Side-chain swaps in a minibinder against dUTP diphosphatase

The target is dUTP diphosphatase: MRPQRQYHNDAGFDLSTKMPVLIYPGEVIYVATGYYPDKHDIPDGSVGLVFARSSLSKKGLLLANSVGVIDAGYEGEVLVPLWNMSKDTPVVLEEHERIAQIVIVKLEGTSALYAQPPVQAGERGKGGFGSTGKVN

The starting binder is: MRFDPDVNILVVDFEGYEFGVVQSGSIVQTRKSKEARNFLKATELAEENEAELREKFFYYFPDATDKNFDRVMRNIREEIAKLRAQLQ

Co-folded model of the target and the binder:
């Protein structure tokens, strides 16, 4: 399901739930969005950043990974890890409820950090949370 | 299986495989059904136990209609088909 903007000058494209989700207090659920980036959505030299929408905080939900980092070449489904931080209140998300947004950002390619060889040769593919390392 | 009055969801559980159902007939994913294999097993078991599901559905949703429960079963069957296609 392709993300959409609300207005044509918005930087962020909405990510929505694929189906209704129940999140109990203290749980983290990796919510499926039905979005699989096409290779042109996040071009080489760019990154997808996934941010919470303000509506999450009204429901007592936070992104468990703070900001999702979707590398160019990621072919898997974009998952949004939601934490219900309330003490005693379960939360229901509806089908197609907007929960996050993705922003495509060009990397500063002149940084000396990019001169270092990567630990692995090749491309990420469909590997997601925990496939090569773990911080976002 | 259990009913959660805070959210008006019947949590259907057979053999430890679970998902939620609301009175209108929508089905709801939980932490235990976030993985496609688990969700498939949960929905398959619910279909296999339709009579017990029907009994509990109307017990916890006494104002529900037969049309509401028909929608529950339609959504279960559609999800089974979707998940089987996804997992092949």

All structures and outcomes described here are predictions from a structural model, plausible but not verified by measurement.

1. Could Q29M, in the binder's fourth strand, boost binding over the starting design, our first reference? No, predicted binding falls sharply, and the reference stays. Binder Q29 rests against target M19 and forms backbone-to-backbone hydrogen bonds with target P20 and L22. With methionine, the binder cannot be placed reliably. Methionine offers the same backbone groups, so the loss of glutamine's polar amide is a plausible cause.

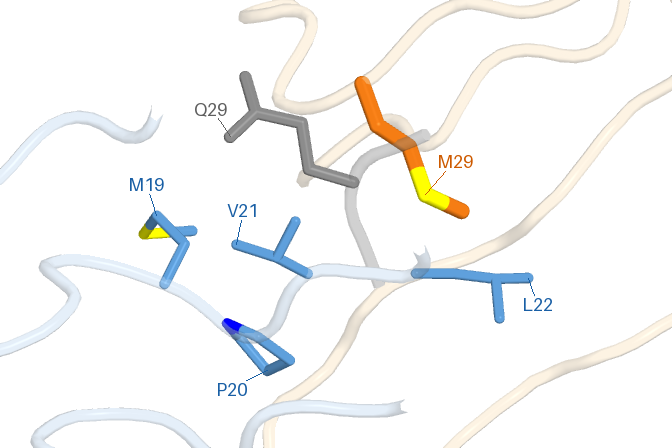
Q29M beside target M19, P20, V21 and L22, with the old side chain gray, the new one orange and target residues blue. Each close-up shows one of several predicted models, with close polar atoms joined by dashes; a bond that most other predictions lack is treated as absent in the text.

2. Does the loop swap V7T reduce how well the binder holds onto the target? Yes, the modelled hold weakens, so valine stays. Binder V7 lies against target P90 and V92, whereas the variant has no dependable docking position. Threonine is about valine's size but replaces a methyl with a hydroxyl, which suggests that this nonpolar patch takes poorly to a polar group.

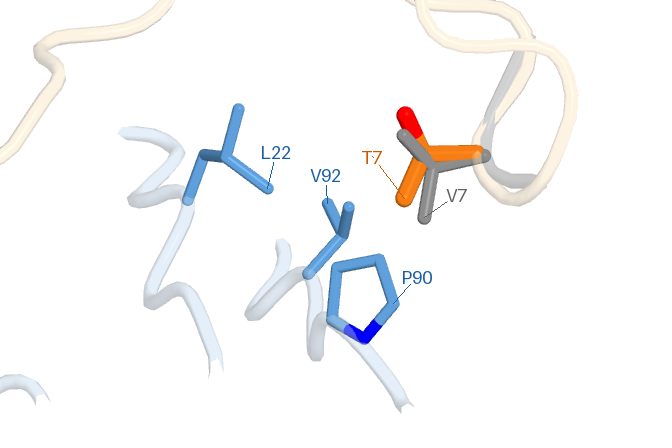
V7T, with the variant laid onto the reference pose, near target L22, P90 and V92.

3. Can I9F, in the binder's second strand, be regarded as beneficial? No, it is predicted to be detrimental and is dropped. Binder I9 sits against target L22 and V92, and with phenylalanine the arrangement of the complex becomes uncertain. Both side chains are hydrophobic, so the trouble probably lies in the ring's size and flat shape.

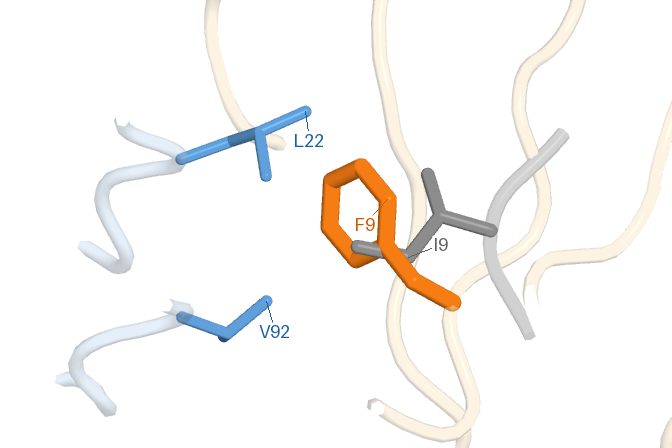
I9F with target L22 and V92.

4. Could D6R, in a binder loop, strengthen binding? Yes, predicted binding improves, and this variant becomes the reference. Aspartate leans on target P90; arginine keeps that contact and adds a hydrogen bond to the backbone of target D88. The swap also removes a negative charge near that acidic residue, and this may matter more than the new bond.

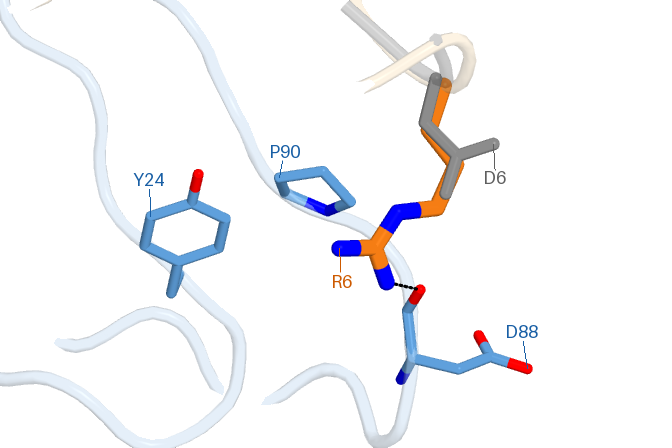
D6R with target Y24, D88 and P90.

5. Does F39W, in the first helix, loosen the binder's hold? No, the computed hold is about the same, and the reference keeps F39. Either ring lies against target M19. Elsewhere, hydrogen bonds appear from binder Q29 to the backbone of target Y30 and A32, and from binder Q86 to target Y36, yet they bring no clear advantage.

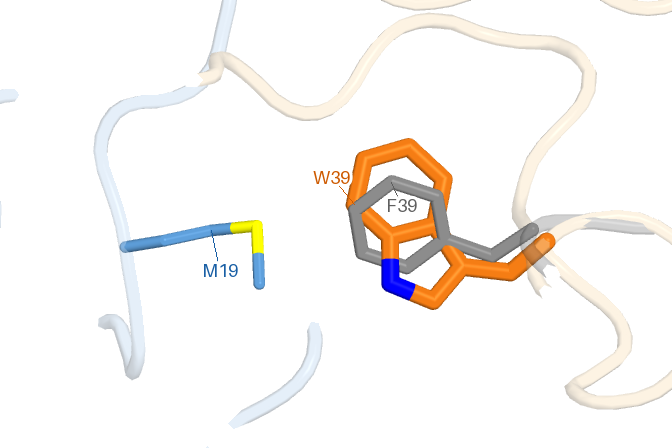
F39W beside target M19, with the old binder laid onto the new pose.

6. Is V22M, in the binder's third strand, beneficial for engaging the target? Yes, it is predicted to help, and it joins the reference. Valine makes no lasting target contact, while methionine just grazes target E94. A longer, flexible side chain may fill space at the edge of the interface, but so faint a contact does not explain the gain.

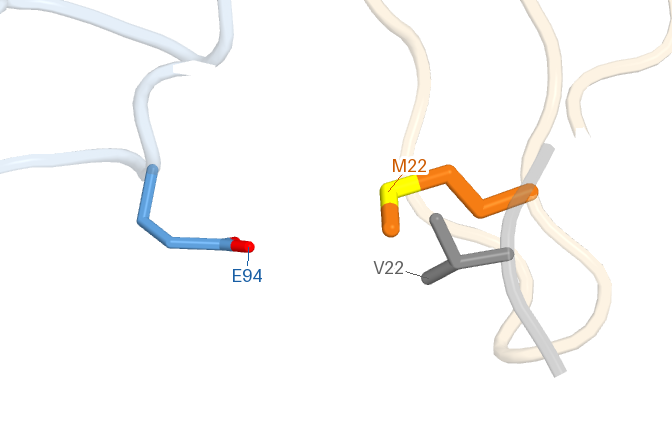
V22M with target E94.

7. Could the binder loop swap E35H boost affinity? No, predicted affinity stays level, and the reference is unchanged. Neither glutamate nor histidine keeps in contact with the target, so exchanging an acid for a mostly neutral ring probably changes little that the target encounters.

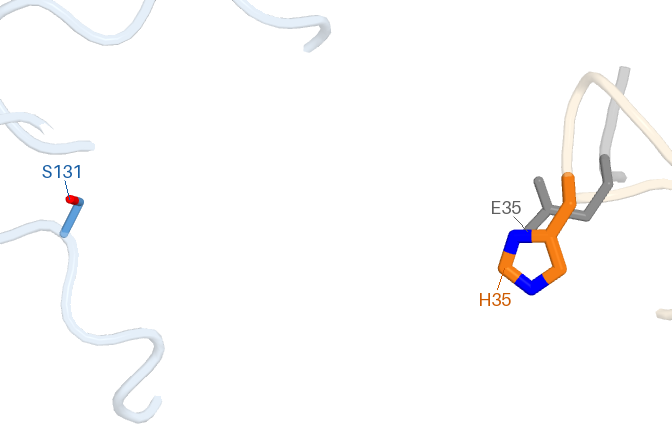
E35H with target S131.

8. Does V7L reduce the binder's grip on the target? Yes, the modelled grip is far weaker, and the swap is discarded. From its loop, leucine meets target P90 and V92 just as valine does, so the contact partners alone do not explain the drop. Leucine is longer and branches farther from the backbone, which may spoil a close fit.

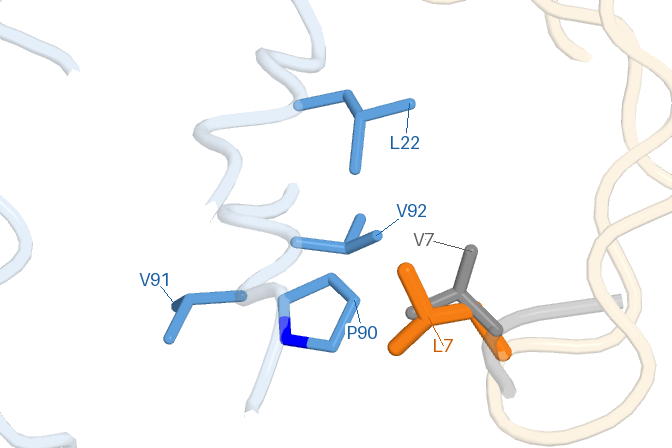
V7L with target L22, P90, V91 and V92.

9. Can V7M, at the same binder position, be counted as helpful? No, it is predicted to be strongly detrimental, so V7 remains. Methionine retains valine's contacts with target P90 and V92 and also reaches target V91. Since a polar look-alike and two longer hydrophobic residues all fare worse, this position appears to need a side chain that is both compact and nonpolar.

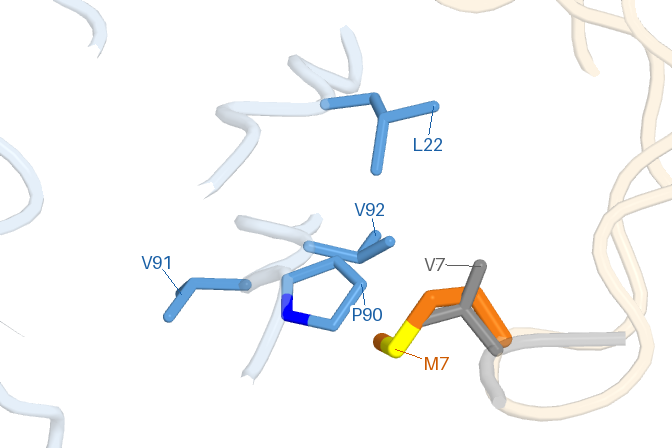
V7M with target L22, P90, V91 and V92.

10. Could K34S, in a binder loop, enhance binding? Yes, computed binding improves, and S34 enters the reference. Lysine and serine alike only brush target I29 and Y30. The changes lie elsewhere: binder M22 settles against target P20 and binder Q29 against target V21 and I29, while binder R31 loses its contact with target I29. The benefit may be indirect, with the smaller, uncharged residue letting the binder sit differently.

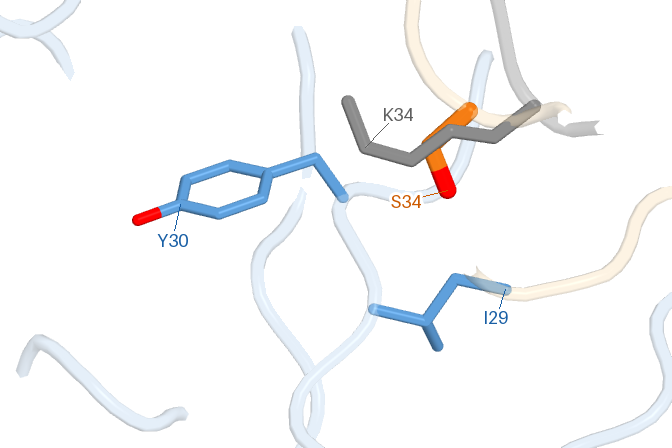
K34S with target I29 and Y30.

11. Does E79D, in the third helix, weaken the binder's hold? No, the predicted hold is essentially unaffected, and the reference retains E79. Glutamate skims target M19, and the shorter aspartate has no persistent target contact. The charge is preserved, and the lost touch seems too faint to matter.

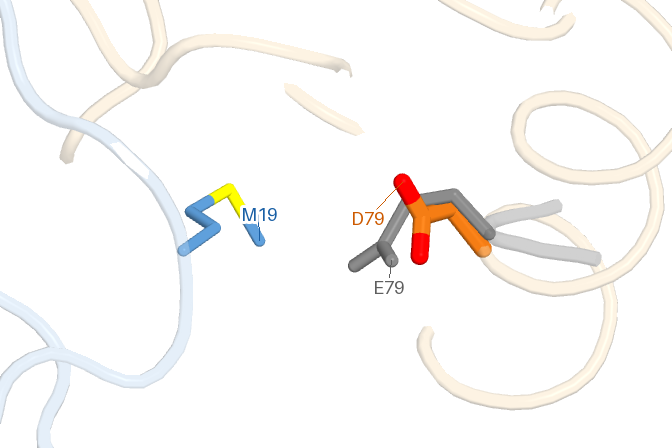
E79D with target M19.

12. Can V28F, in the binder's fourth strand, be considered beneficial? No, modelled engagement is far worse, and valine is kept. Binder V28 nestles against target P20, V21 and L22; phenylalanine gives up L22 and reaches target V92. Binder I9 meanwhile loses target V92, binder M22 loses target P20, and binder Q29 loses target I29. The bulky ring seems to crowd its neighbours away from their partners.

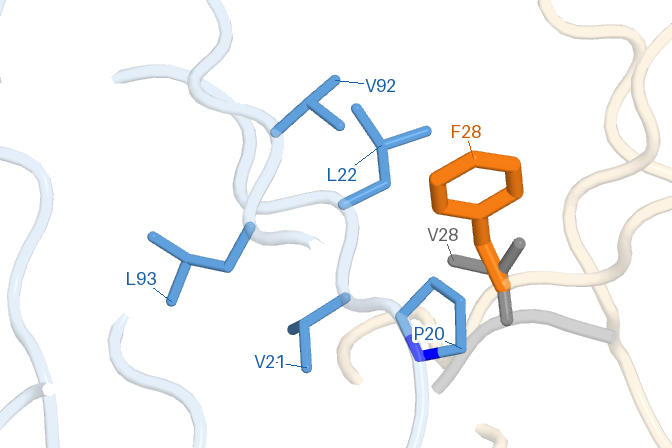
V28F with target P20, V21, L22, V92 and L93.

13. Could F39Y boost the binder's affinity? No, it is expected to stay level, and the swap is not carried forward. Tyrosine covers target M19 from the first helix, as phenylalanine does. Together with round 5, this suggests that the three large aromatic residues serve similarly here, in keeping with the favorable contacts that rings often make with methionine.

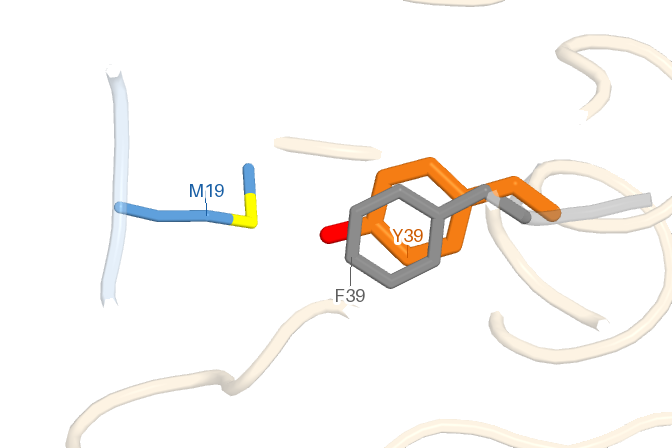
F39Y with target M19.

14. Does I27V, in the fourth strand, lessen the binder's hold? No, the computed hold hardly changes, and the reference stands. Both side chains make only glancing contact with target M19 and P20. Trimming one carbon probably costs little because this residue, unlike binder V28 next door, is scarcely engaged.

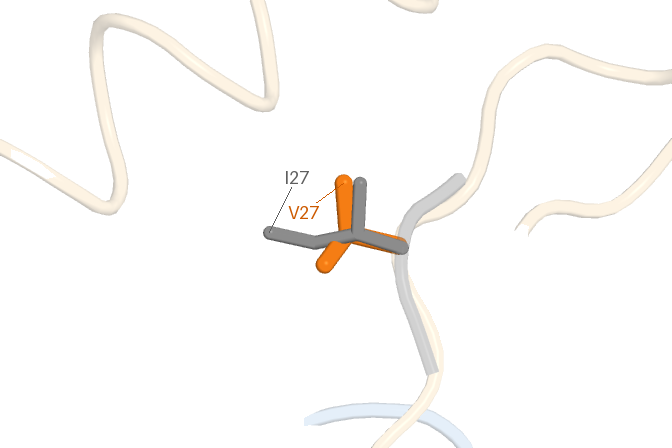
I27V, with no target residue close enough to be drawn.

15. Is R2L, in the binder's first strand, good for engagement? No, it is predicted to be inconsequential, and R2 stays. Arginine hydrogen-bonds to target Y24 in the starting design but only grazes it in the current reference, and leucine has no regular target partner. By this round there appears to be little to lose here.

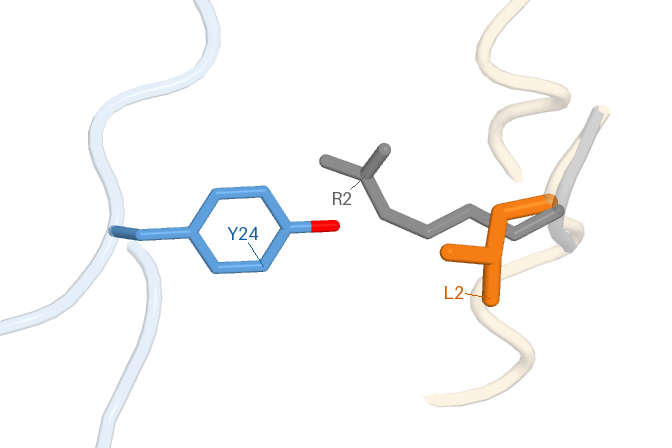
R2L with target Y24.

16. Could the binder loop swap R6H improve binding? No, predicted binding stays level, and the reference keeps arginine. Histidine gives up both the hydrogen bond to the backbone of target D88 and the contact with target P90. That it does about as well suggests the gain in round 4 comes mainly from removing aspartate.

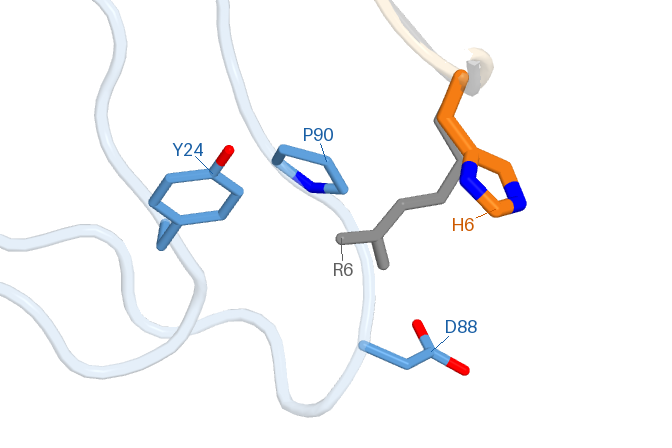
R6H with target Y24, D88 and P90.

17. Does K82E, in the third helix, reduce how well the binder holds on? No, the modelled hold becomes firmer, and this variant is the new reference. Lysine has no stable target contact, whereas glutamate forms a salt bridge with target K18, as binder E79 now does too. Binder R31 regains target I29, while binder Q29 loses it. Reversing the charge probably turns repulsion from the target's lysine into attraction.

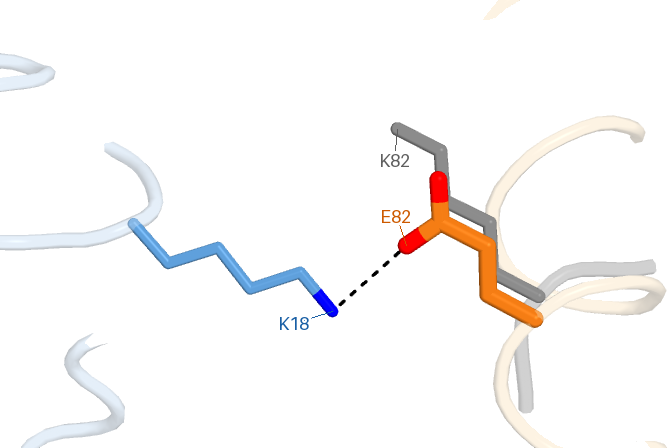
K82E with target K18.

18. Can R6Y be regarded as beneficial for the binder? No, its predicted effect is negligible, and R6 is retained. Tyrosine keeps the loop's contact with target P90 but lacks arginine's hydrogen bond to the backbone of target D88. Arginine, histidine and tyrosine fare alike despite their different contacts, which again points to the absence of an acid as what counts.

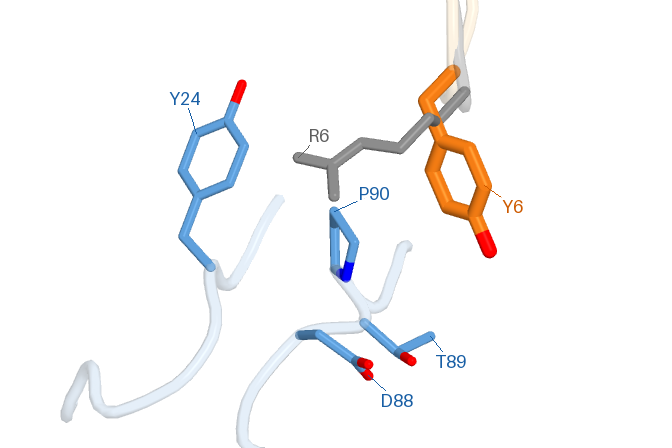
R6Y with target Y24, D88, T89 and P90.

The best design overall carries D6R/V22M/K34S/K82E. It is predicted to engage the target far better than the start, through a confidently modelled interface.

Its sequence is: MRFDPRVNILVVDFEGYEFGVMQSGSIVQTRKSSEARNFLKATELAEENEAELREKFFYYFPDATDKNFDRVMRNIREEIAELRAQLQ

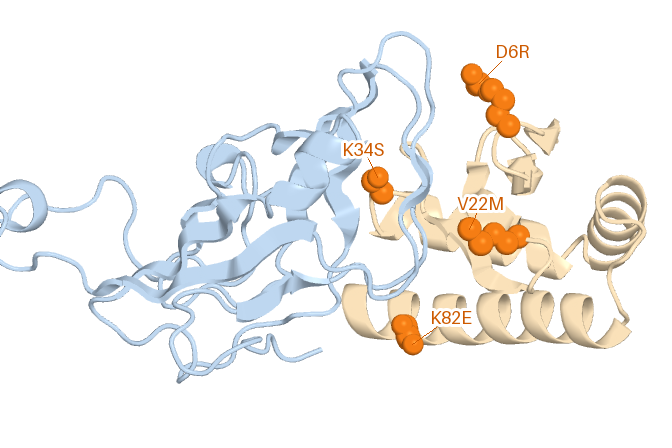
The whole final complex, with the target pale blue, the binder pale orange and the side chains changed by D6R/V22M/K34S/K82E as orange spheres.

The predictions favor a binder that lays its fourth strand along target residues M19 to L22. Binder Q29 pairs with the backbone of target P20 and L22, and in the final design also hydrogen-bonds to the backbone of target Y30 and A32, a job suited to its amide. Nearby, the preference is for closely fitting aliphatic side chains: binder V28 on target P20, V21 and L22, binder I9 on target L22 and V92, and binder V7 on target P90 and V92.

Around this core, the predictions favor complementary charge: glutamate at binder position 82 facing target K18, and a non-acidic residue at binder position 6 near target D88. Methionine at binder position 22 and serine at 34 also help, for less certain reasons, and any of the three large aromatics at binder position 39 suits target M19. The final model also has a salt bridge from binder R31 to target E27 and hydrogen bonds from binder D4 and Q86 to target Y24 and Y36 respectively, though no swap tests their worth. Binder positions 2, 27, 35 and 79 tolerate the swaps tried, although the test at 79 precedes its salt bridge.

What the predictions disfavor is disturbing the binder's core: methionine in place of Q29, phenylalanine at 9 or 28, or a polar or longer side chain at 7.